# Designing a minibinder against a DinB-like protein

A phenylalanine sits in a loop of the target, between a valine and a proline, offering a largely nonpolar surface beside a set of helices. The target is a DinB-like domain-containing protein from Bacillota, and the binder is a 64-residue miniprotein with three helices and an acidic tail.

The target sequence: MKSNSMAHHFHTLQEQRSHYLPCIHSLSQEQLWHPEKEGKWSIGEHFYHLYLILKMLKTATKFSLLLTPYAKMRRNKPFATEIHDIYEEYKNKKGRGMRAPGILVPPSKIRFTLSSDEIEQLLVNETSTMQELVKNIEEDIAGHIVFPDPLAHYPNLIQSIQLLAIHEKHHFRIMTEQYNRLITSSEVLI

The starting binder: MFYVLAAMAQGNPEAILIAILFQLGQGNPKLRKLAEKKVKKMEKYGFFFDDDDDDDDDFDDDDD

Folding the sequences together gives this model.
């Protein structure tokens, strides 16, 4: 990967997955899709949502790469390579987390068709194709490919890869909490 | 990477045009302001049509 900052952010993303995913691999299909309380996602829905976010960003990036010549014209201007936790910032301001738009909400029927291994494969494949999409983009060009996202303060491509890692960590923490509740309930059953 | 990004990813022509204006606006403050206003307008309308509850306007995640 030509951009060291993007390479670093992808590495962080993949290290986080190595830390959090092993517990999810141990879940049965029933545990994976176990309904949380009304209006809350199951562990499987959280996991599939990570794939939907990455798929959206990859497609948006394909469109934004059409403007690479304009980003090249700006390569001598300053650009950021990091971004703060905008999800924590939002939660602190609103007293609640962000909500996903409808296309980022897992379809209700997905629980009948996918295992955790299949969701992981979707996420890994989408990550791999995203890396291929951006691998030859130089850092001082990637820093000038920007996205129209006001809540993330209009991030560039480099920052958007870091936001994938930040976003996934938030969901992994929730999934881990739900996992711990499931194994506690199982320990009570004799 | 919310409603405008999601619409862009779905091939919505207005969202793609807004993204183009935003890229070009990096060197033009007036064009940047116009693009930001269009982004915020589209984000606001997406919120109204997708969800009327008081939680959020851009990202529907069930972690709260």
């Amino acid at each position: 990967m030509k951009s060291n900052s993007m390479a670093h952010h992808f590495h962080t993303l993949q290290e986080q997955r190595s830390h959090y995913l092993p517990c999810i691999h141990s879940l049965s299909q029933e545990q994976l899709w176990h309904p949380e309380k009304e209006g809350k996602w199951s562990i499987g829905e959280h996991f599939y949502h990570l794939y939907l976010i990455l798929k959206m960003l990859k497609t948006a990036t394909k469109f934004s790469l059409l403007l690479t010549p304009y980003a090249k014209m700006r390569r001598n201007k300053p650009f950021a390579t990091e971004i703060h936790d905008i999800y924590e910032e939002y939660k602190n301001k609103k007293g609640r987390g962000m909500r996903a738009p409808g296309i980022l909400v897992p379809p209700s029927k997905i629980r009948f068709t996918l295992s955790s291994d299949e969701i992981e494969q979707l996420l890994v494949n989408e990550t791999s194709t995203m890396q291929e999409l951006v691998k030859n983009i130089e850092e001082d060009i990637a820093g000038h490919i920007v996205f129209p996202d006001p809540l993330a303060h209009y991030p560039n491509l480099i920052q958007s890869i870091q936001l994938l890692a930040i976003h996934e960590k938030h969901h992994f923490r929730i999934m881990t909490e739900q996992y711990n509740r499931l194994i506690t309930s199982s320990e009570v059953l004799i | 990477m919310f409603y405008v990004l999601a619409a862009m990813a779905q091939g919505n022509p207005e969202a793609i045009l807004i993204a183009i204006l935003f890229q070009l606006g990096q060197g033009n403050p007036k064009l940047r302001k116009l693009a930001e206003k269009k982004v915020k307008k589209m984000e606001k309308y997406g919120f109204f049509f997708d969800d009327d509850d008081d939680d959020d306007d851009d990202f529907d995640d069930d972690d709260d």

All structures and changes in binding described here are computed by a model that judges predicted interfaces, and none is measured. Each design mutates the current lead, the best binder so far.

## 1. Glu43Val and Phe59Trp

Binder Glu43, in helix 3, rests on target Pro150, while Phe59, in the tail, touches target His49, Met98 and His167. What happens with Glu43Val and Phe59Trp?

The prediction is about level, and the starting binder remains the current lead. Val43 has no steady partner, while Trp59 meets target Met98 and Leu151 and forms a backbone hydrogen bond with Met98. Gains and losses may cancel.

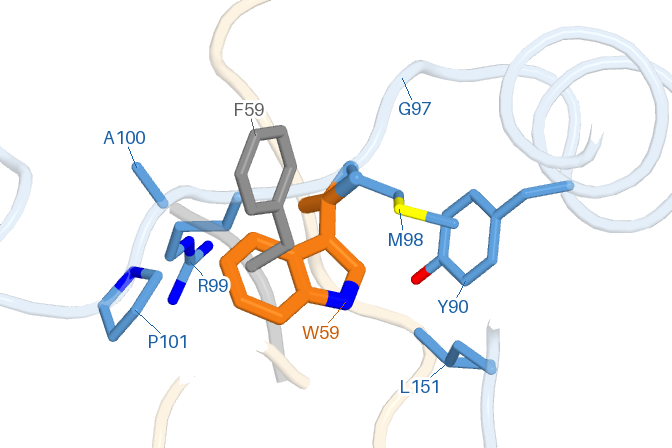
Phe59Trp, with the old side chain (gray) overlaid on the pose of the new (orange), near target residues (blue) including Met98 and Leu151. Only one of the repeated predictions is pictured each time, with dashes for its possible hydrogen bonds; the text goes by what most predictions agree on, which may be fewer bonds.

## 2. Asp56Glu and Phe59Ala

Binder Asp56, also in the tail, lies against target Arg99. What if Asp56Glu lengthens it while Phe59Ala removes the ring touching target His49, Met98 and His167?

The predicted effect is negligible, so neither mutation is kept. The binder shifts, and neither new residue holds a contact, which suggests that the old contacts contribute little.

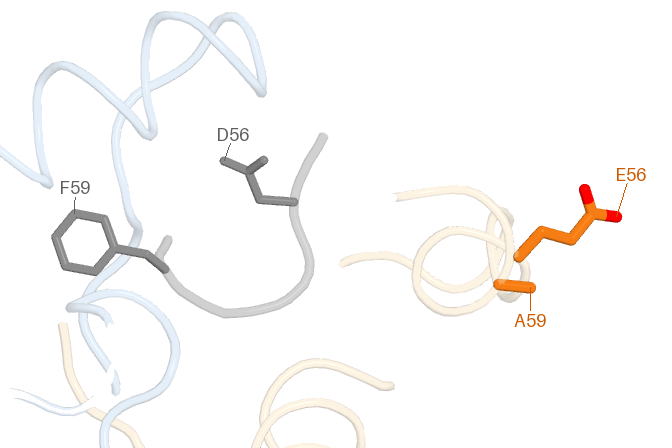
Phe59Ala and Asp56Glu, with the old binder overlaid on the new pose and no target residue near enough to draw.

## 3. Phe22Leu and Asp55Glu

In helix 2, binder Phe22 presses on target Val146, Phe147 and Tyr154, and in the tail Asp55 touches target Arg96. How do Phe22Leu and Asp55Glu fare?

This design comes out ahead in the prediction and becomes the current lead. Leu22 keeps the ring's partners and adds target Pro148, while Glu55 has no stable contact. As the pose adjusts, binder Arg32 reaches target Tyr154. The smaller leucine may fit the loop more closely, though this design alone cannot separate the mutations.

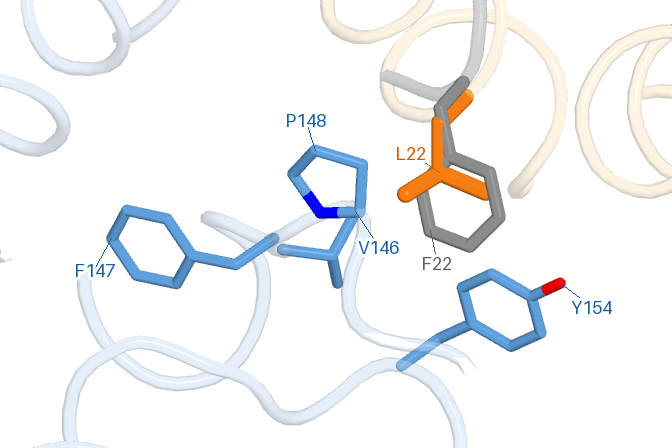
Phe22Leu beside target Val146, Phe147, Pro148 and Tyr154.

## 4. Leu5Ile

Binder Leu5, in helix 1, now sits among target Met56, Ala60, Phe147 and Pro148. Does Leu5Ile, which moves the side chain's branch point, change anything?

The predicted effect is positive, and Ile5 joins the current lead. It contacts target Leu57 and Phe147. The binder also resettles, trading some contacts so that its Met1 reaches target Ile86 and Leu163 and its Phe2 backbone hydrogen-bonds to target Asp149. Since both side chains are similarly hydrophobic, shape is the likely cause.

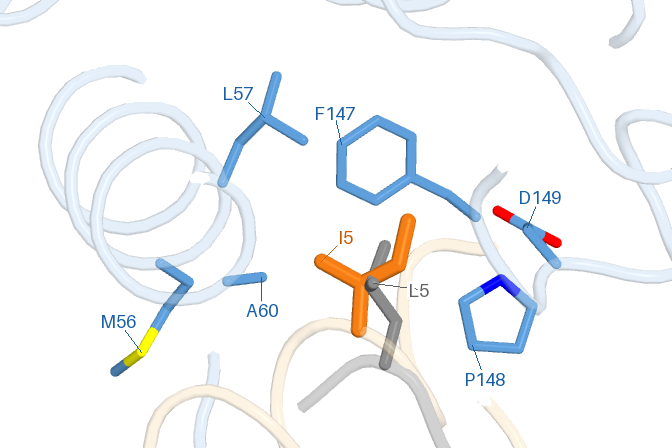
Leu5Ile among target Met56, Leu57, Ala60 and Phe147.

## 5. Leu24Lys and Asp60Asn

Binder Leu24, in helix 2, leans on target Tyr70 and hydrogen-bonds to it through the backbone. Asp60, in the tail, only grazes target Lys91 and Gly95 through Gly97. What follows from Leu24Lys with Asp60Asn?

Little changes in the prediction, and the current lead stands. Lys24 loses the hydrogen bond but still lies against target Tyr70, perhaps because lysine's hydrocarbon stem can stand in for leucine. Asn60 finds no lasting partner.

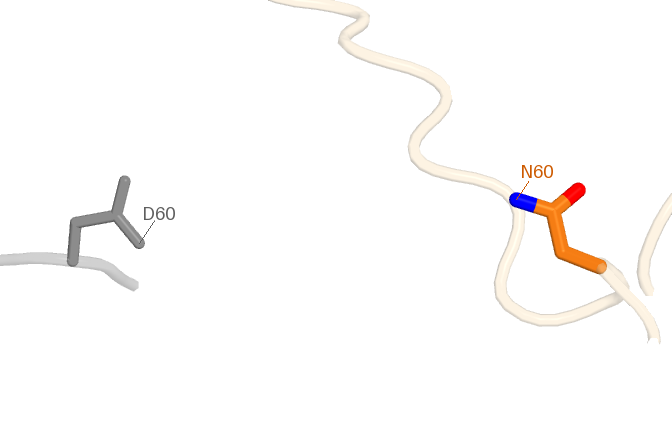
Asp60Asn, with the old binder superimposed on the new pose and no target residue in range.

## 6. Asp51Ser and Glu55Asp

In the current lead's tail, Asp51 brushes target Arg99 and Glu55 touches target Trp41. Where do Asp51Ser and Glu55Asp leave the design?

It finishes about even in the prediction and is set aside. Ser51 makes no steady contact, while Asp55 meets target Arg96 and hydrogen-bonds to the backbone of target Gly97. A bond between probably flexible loops may be worth little.

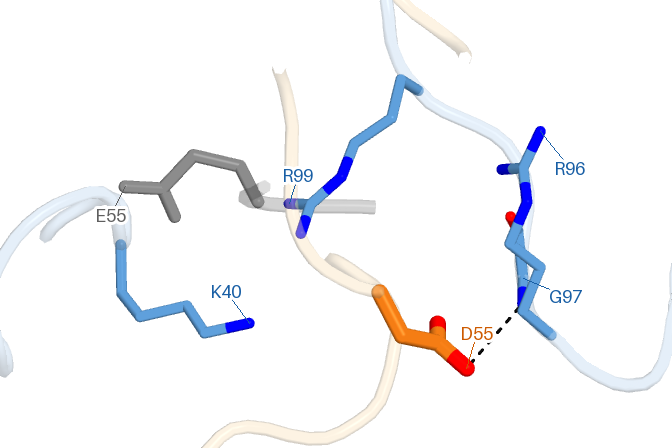
Glu55Asp, old binder overlaid, near target Lys40, Arg96, Gly97 and Arg99.

## 7. Gln26Asn and Asp60Ala

Binder Gln26, in helix 2, touches target Arg74 and Val146 and makes hydrogen bonds with Arg74 and the His144 backbone. Binder Asp60 skims the target around Arg96. What do Gln26Asn and Asp60Ala do?

Their predicted effect is negative. Asn26 preserves the hydrogen bonds but no longer reaches target Val146, Ala60 holds no contact, and the pose moves. The shorter amide may keep its bonds at the expense of packing, although the tail mutation could share the blame.

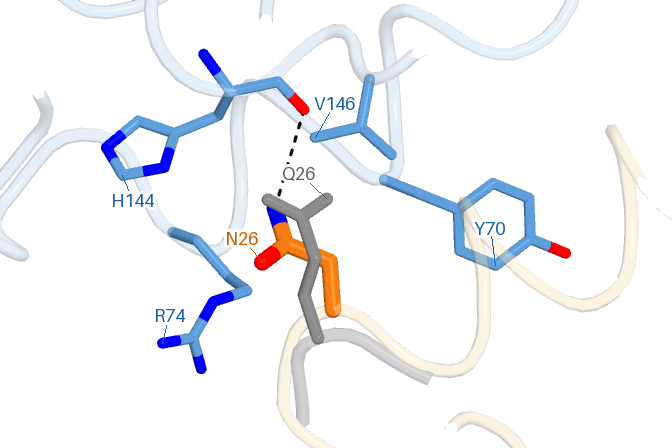
Gln26Asn beside target Tyr70, Arg74, His144 and Val146.

## 8. Ile5Thr and Asp60Leu

Binder Ile5 nestles against target Leu57 and Phe147, whereas Asp60 hardly reaches the target's Arg96 loop. How does the pair Ile5Thr and Asp60Leu compare?

It comes out behind in the prediction. Thr5 touches only target Met56, Leu60 has no regular partner, and binder Phe2 loses its hydrogen bond to target Asp149. Threonine branches like isoleucine but is smaller and polar, so it probably suits this greasy spot less well, though its effect is not isolated.

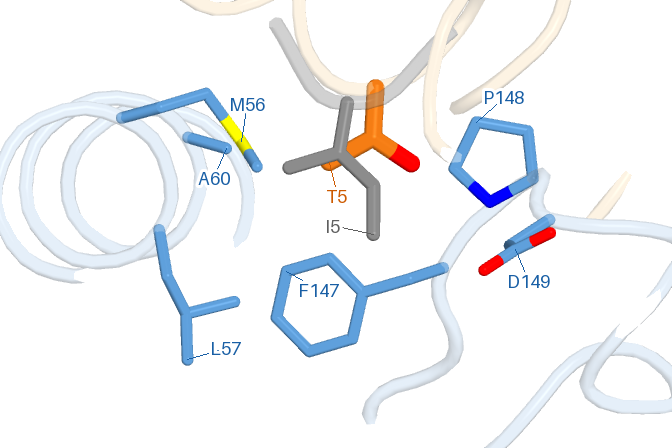
Ile5Thr among target Met56, Leu57, Phe147 and Asp149.

## 9. Leu22Asp and Phe59Ile

Binder Leu22 covers target Val146, Phe147, Pro148 and Tyr154, and Phe59 currently touches target Lys91, Gly97, Met98 and His170. What should we expect of Leu22Asp with Phe59Ile?

The predicted effect is strongly negative. Asp22 retains only target Pro148 and Tyr154, and Ile59 just grazes target Arg99. Pressing a charge against nonpolar surface costs it favorable contact with water. That seems the likelier cause, since earlier designs tolerate changes at position 59.

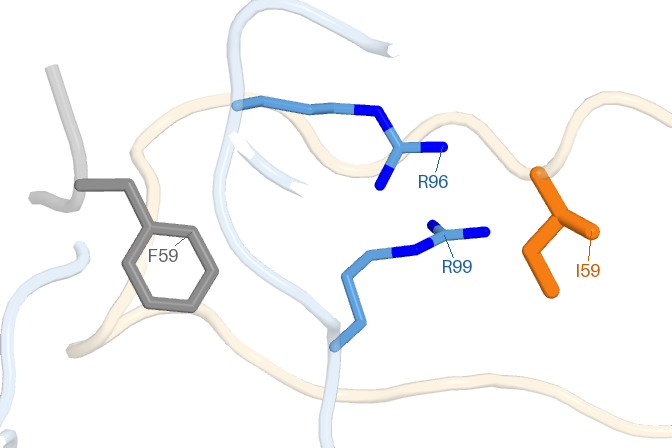
Phe59Ile, old binder overlaid, near target Arg96 and Arg99.

## 10. Glu55Ser and Asp58Phe

The binder's tail places Glu55 on target Trp41 and Asp58 on target Ile174. What if Glu55Ser and Asp58Phe remove both charges?

The prediction hardly moves, and neither is carried forward. Phe58 settles on target Ala100, which Ser55 only brushes. The tail appears to exchange one set of marginal contacts for another.

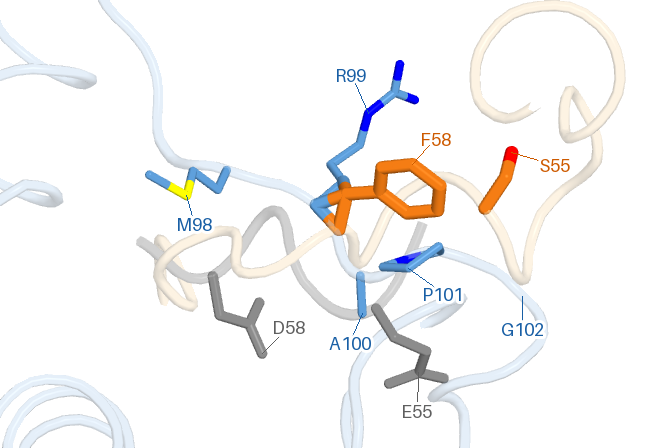
Asp58Phe and Glu55Ser, old binder overlaid, along the target stretch from Met98 to Gly102.

## 11. Glu36Asp

In helix 3, binder Glu36 lies against target Tyr154. What comes of shortening it with Glu36Asp?

The predicted result is roughly a tie, leaving the current lead in place. Asp36 hydrogen-bonds to that tyrosine, but in the shifted pose binder Leu22 loses target Val146 and Phe147. The new bond may be offset by poorer packing.

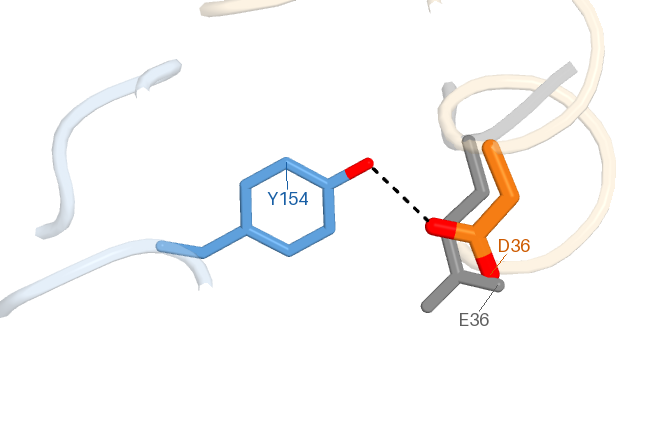
Glu36Asp beside target Tyr154.

## 12. Asp58Gly

Binder Asp58 rests on target Ile174. How does the design respond when Asp58Gly takes the side chain away?

Predicted binding stays about the same, and the mutation is not kept. Gly58 has no steady contact, while binder Phe47 picks up target Pro101. The aspartate is probably dispensable.

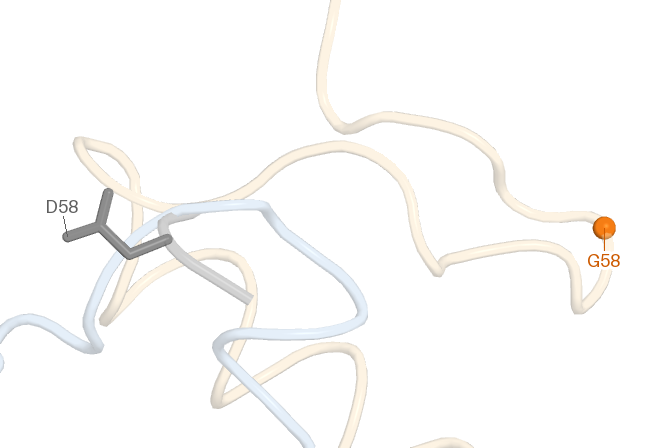
Asp58Gly, with the old binder overlaid and no target residue close enough to show.

## 13. Ala9Asn and Gly27Thr

Binder Ala9, in helix 1, sits against target Met56 and Thr59, and Gly27, in helix 2, lightly touches target Tyr70 and Arg74. What happens when Ala9Asn and Gly27Thr enlarge both?

The design falls far behind in the prediction. Yet Asn9 hydrogen-bonds to the backbone of target Met56, and Thr27 to target Tyr70. The binder shifts, and its Met1 loses target Ile86 while its Phe2 loses target Leu163 and His167. Extra bulk at either position may unseat the binder, outweighing the new bonds.

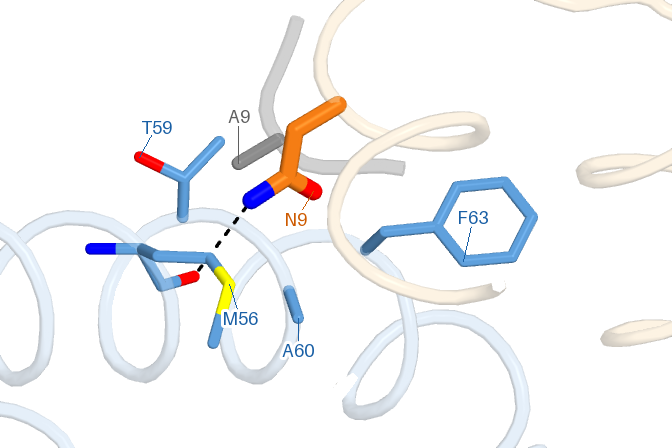
Ala9Asn beside target Met56, Thr59, Ala60 and Phe63.

## 14. Leu22Phe

Binder Leu22 contacts target Val146, Phe147, Pro148 and Tyr154. What does Leu22Phe do by itself?

The predicted effect is large and negative, supporting leucine as the useful change in design 3. Phe22 touches the same residues, so its partners alone do not explain the result. Farther away, binder Phe2 loses target Leu163 and His167, and Ile5 loses target Leu57. The bigger ring plausibly forces a poorer overall pose.

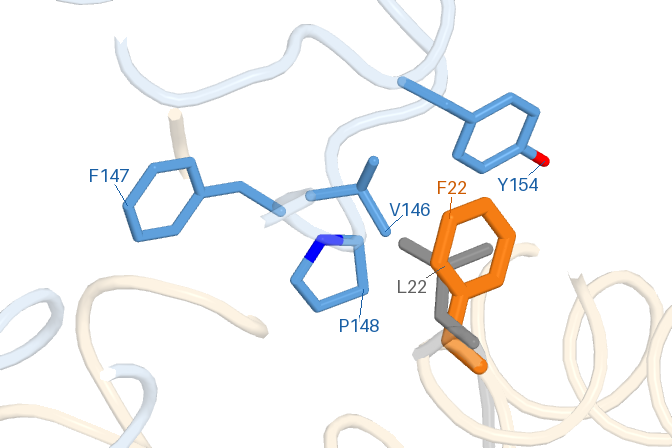
Leu22Phe against target Val146, Phe147, Pro148 and Tyr154.

## 15. Arg32Lys

Binder Arg32, in helix 3, leans on target Tyr154. Does Arg32Lys, which keeps the charge, make a difference?

The prediction shows essentially none, so arginine stays. Lys32 leaves the tyrosine, while binder Ile20 gains target Phe63 and Glu43 gains target Leu151. The arginine's contact seems either minor or readily compensated.

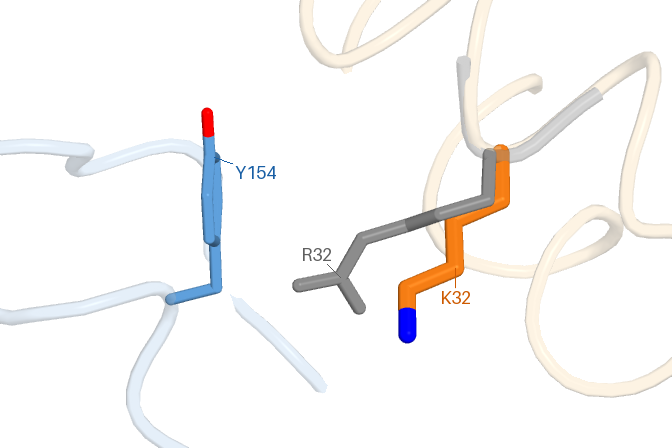
Arg32Lys near target Tyr154.

## 16. Ile5Leu and Glu55Asp

Binder Ile5 meets target Leu57 and Phe147, and Glu55 meets target Trp41. What if Ile5Leu and Glu55Asp restore the starting residues?

In the prediction, this design comes out behind. Leu5 touches target Met56, Phe147 and Pro148 but misses Leu57, and Asp55 merely skims target Arg99. Binder Met1 loses target Ile86, Met98 and Leu163. Position 5 is probably responsible, given design 4 and the tolerance of Asp55 in design 6.

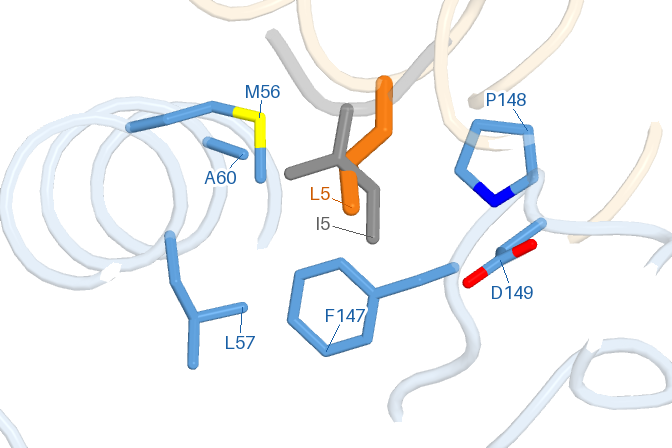
Ile5Leu among target Met56, Leu57, Phe147 and Pro148.

## 17. Val39Ala and Asp56Glu

Binder Val39, in helix 3, touches target Pro148, Pro150 and Tyr154, and Asp56 touches target Arg99. Which way do Val39Ala and Asp56Glu move the design?

The predicted effect is positive, and both enter the current lead. Ala39 keeps only target Pro150, and Glu56 has no stable partner. In the new pose, the backbone of binder Glu36 hydrogen-bonds to target Tyr154, while binder Glu43 and Phe47 reach target Leu151. Alanine may let helix 3 settle closer, but neither mutation is tested alone.

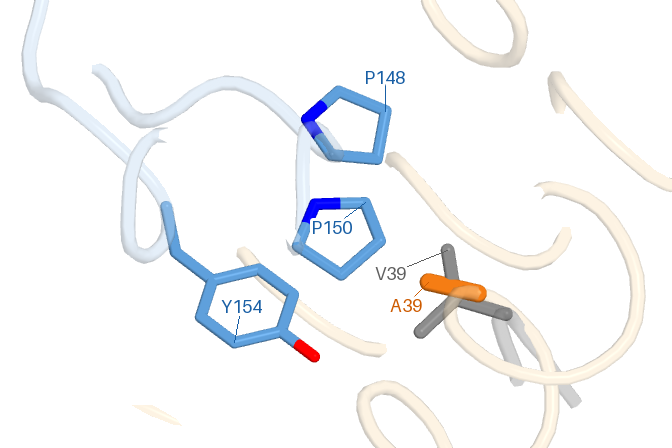
Val39Ala beside target Pro148, Pro150 and Tyr154.

## 18. Phe47Tyr and Asp51Met

Binder Phe47, in helix 3, now rests on target Leu151, and Asp51 grazes target Arg96. What results from Phe47Tyr with Asp51Met?

The design draws about level in the prediction and is not adopted. Tyr47 keeps target Leu151, adds Arg99 and Pro101, and hydrogen-bonds to the Arg99 backbone, while Met51 holds no contact. The new bond may do little more than replace one with water.

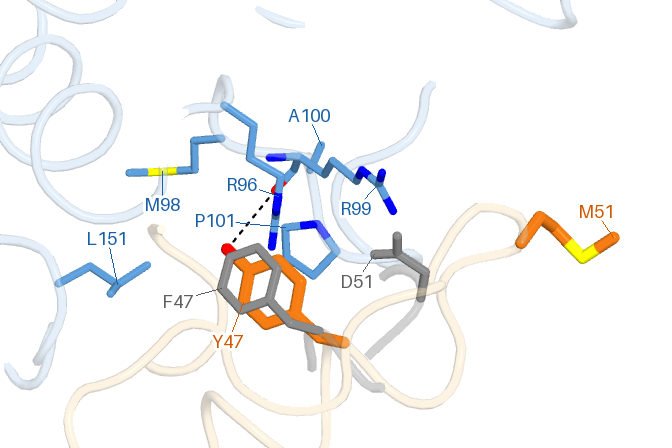
Phe47Tyr and Asp51Met near target Arg96, Arg99, Pro101 and Leu151.

## What this target wants from a binder

Design 17 is the overall best, far ahead of the start in the prediction and with a confidently modelled interface. It carries Leu5Ile, Phe22Leu, Val39Ala, Asp55Glu and Asp56Glu.

Its sequence: MFYVIAAMAQGNPEAILIAILLQLGQGNPKLRKLAEKKAKKMEKYGFFFDDDDDEEDDFDDDDD

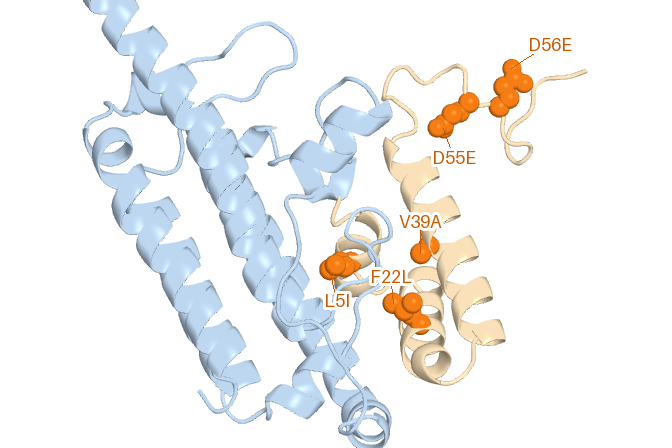
The final complex, with the target pale blue, the binder pale orange and side chains that differ from the start as orange spheres.

The predictions favor closely fitted hydrophobic side chains around the target loop from Val146 to Tyr154. At binder position 22 they favor leucine, with designs carrying phenylalanine or aspartate far behind. At position 5 they favor isoleucine, which bridges target Leu57 and Phe147, over leucine and probably threonine. Binder Met1 and Phe2, though never mutated, often lose contacts in designs that fall behind, so their seating near target Ile86, Leu163 and His167 looks worth protecting.

With less certainty, because the mutations come in pairs, the predictions favor small residues at binder positions 9, 27 and 39, and a glutamine at 26 long enough to reach target Val146 while bonding to the His144 backbone. The tail tolerates many substitutions with no clear predicted gain. The changes to avoid are polarity in the hydrophobic center, bulk that displaces the helices, and hydrogen bonds gained at the cost of packing.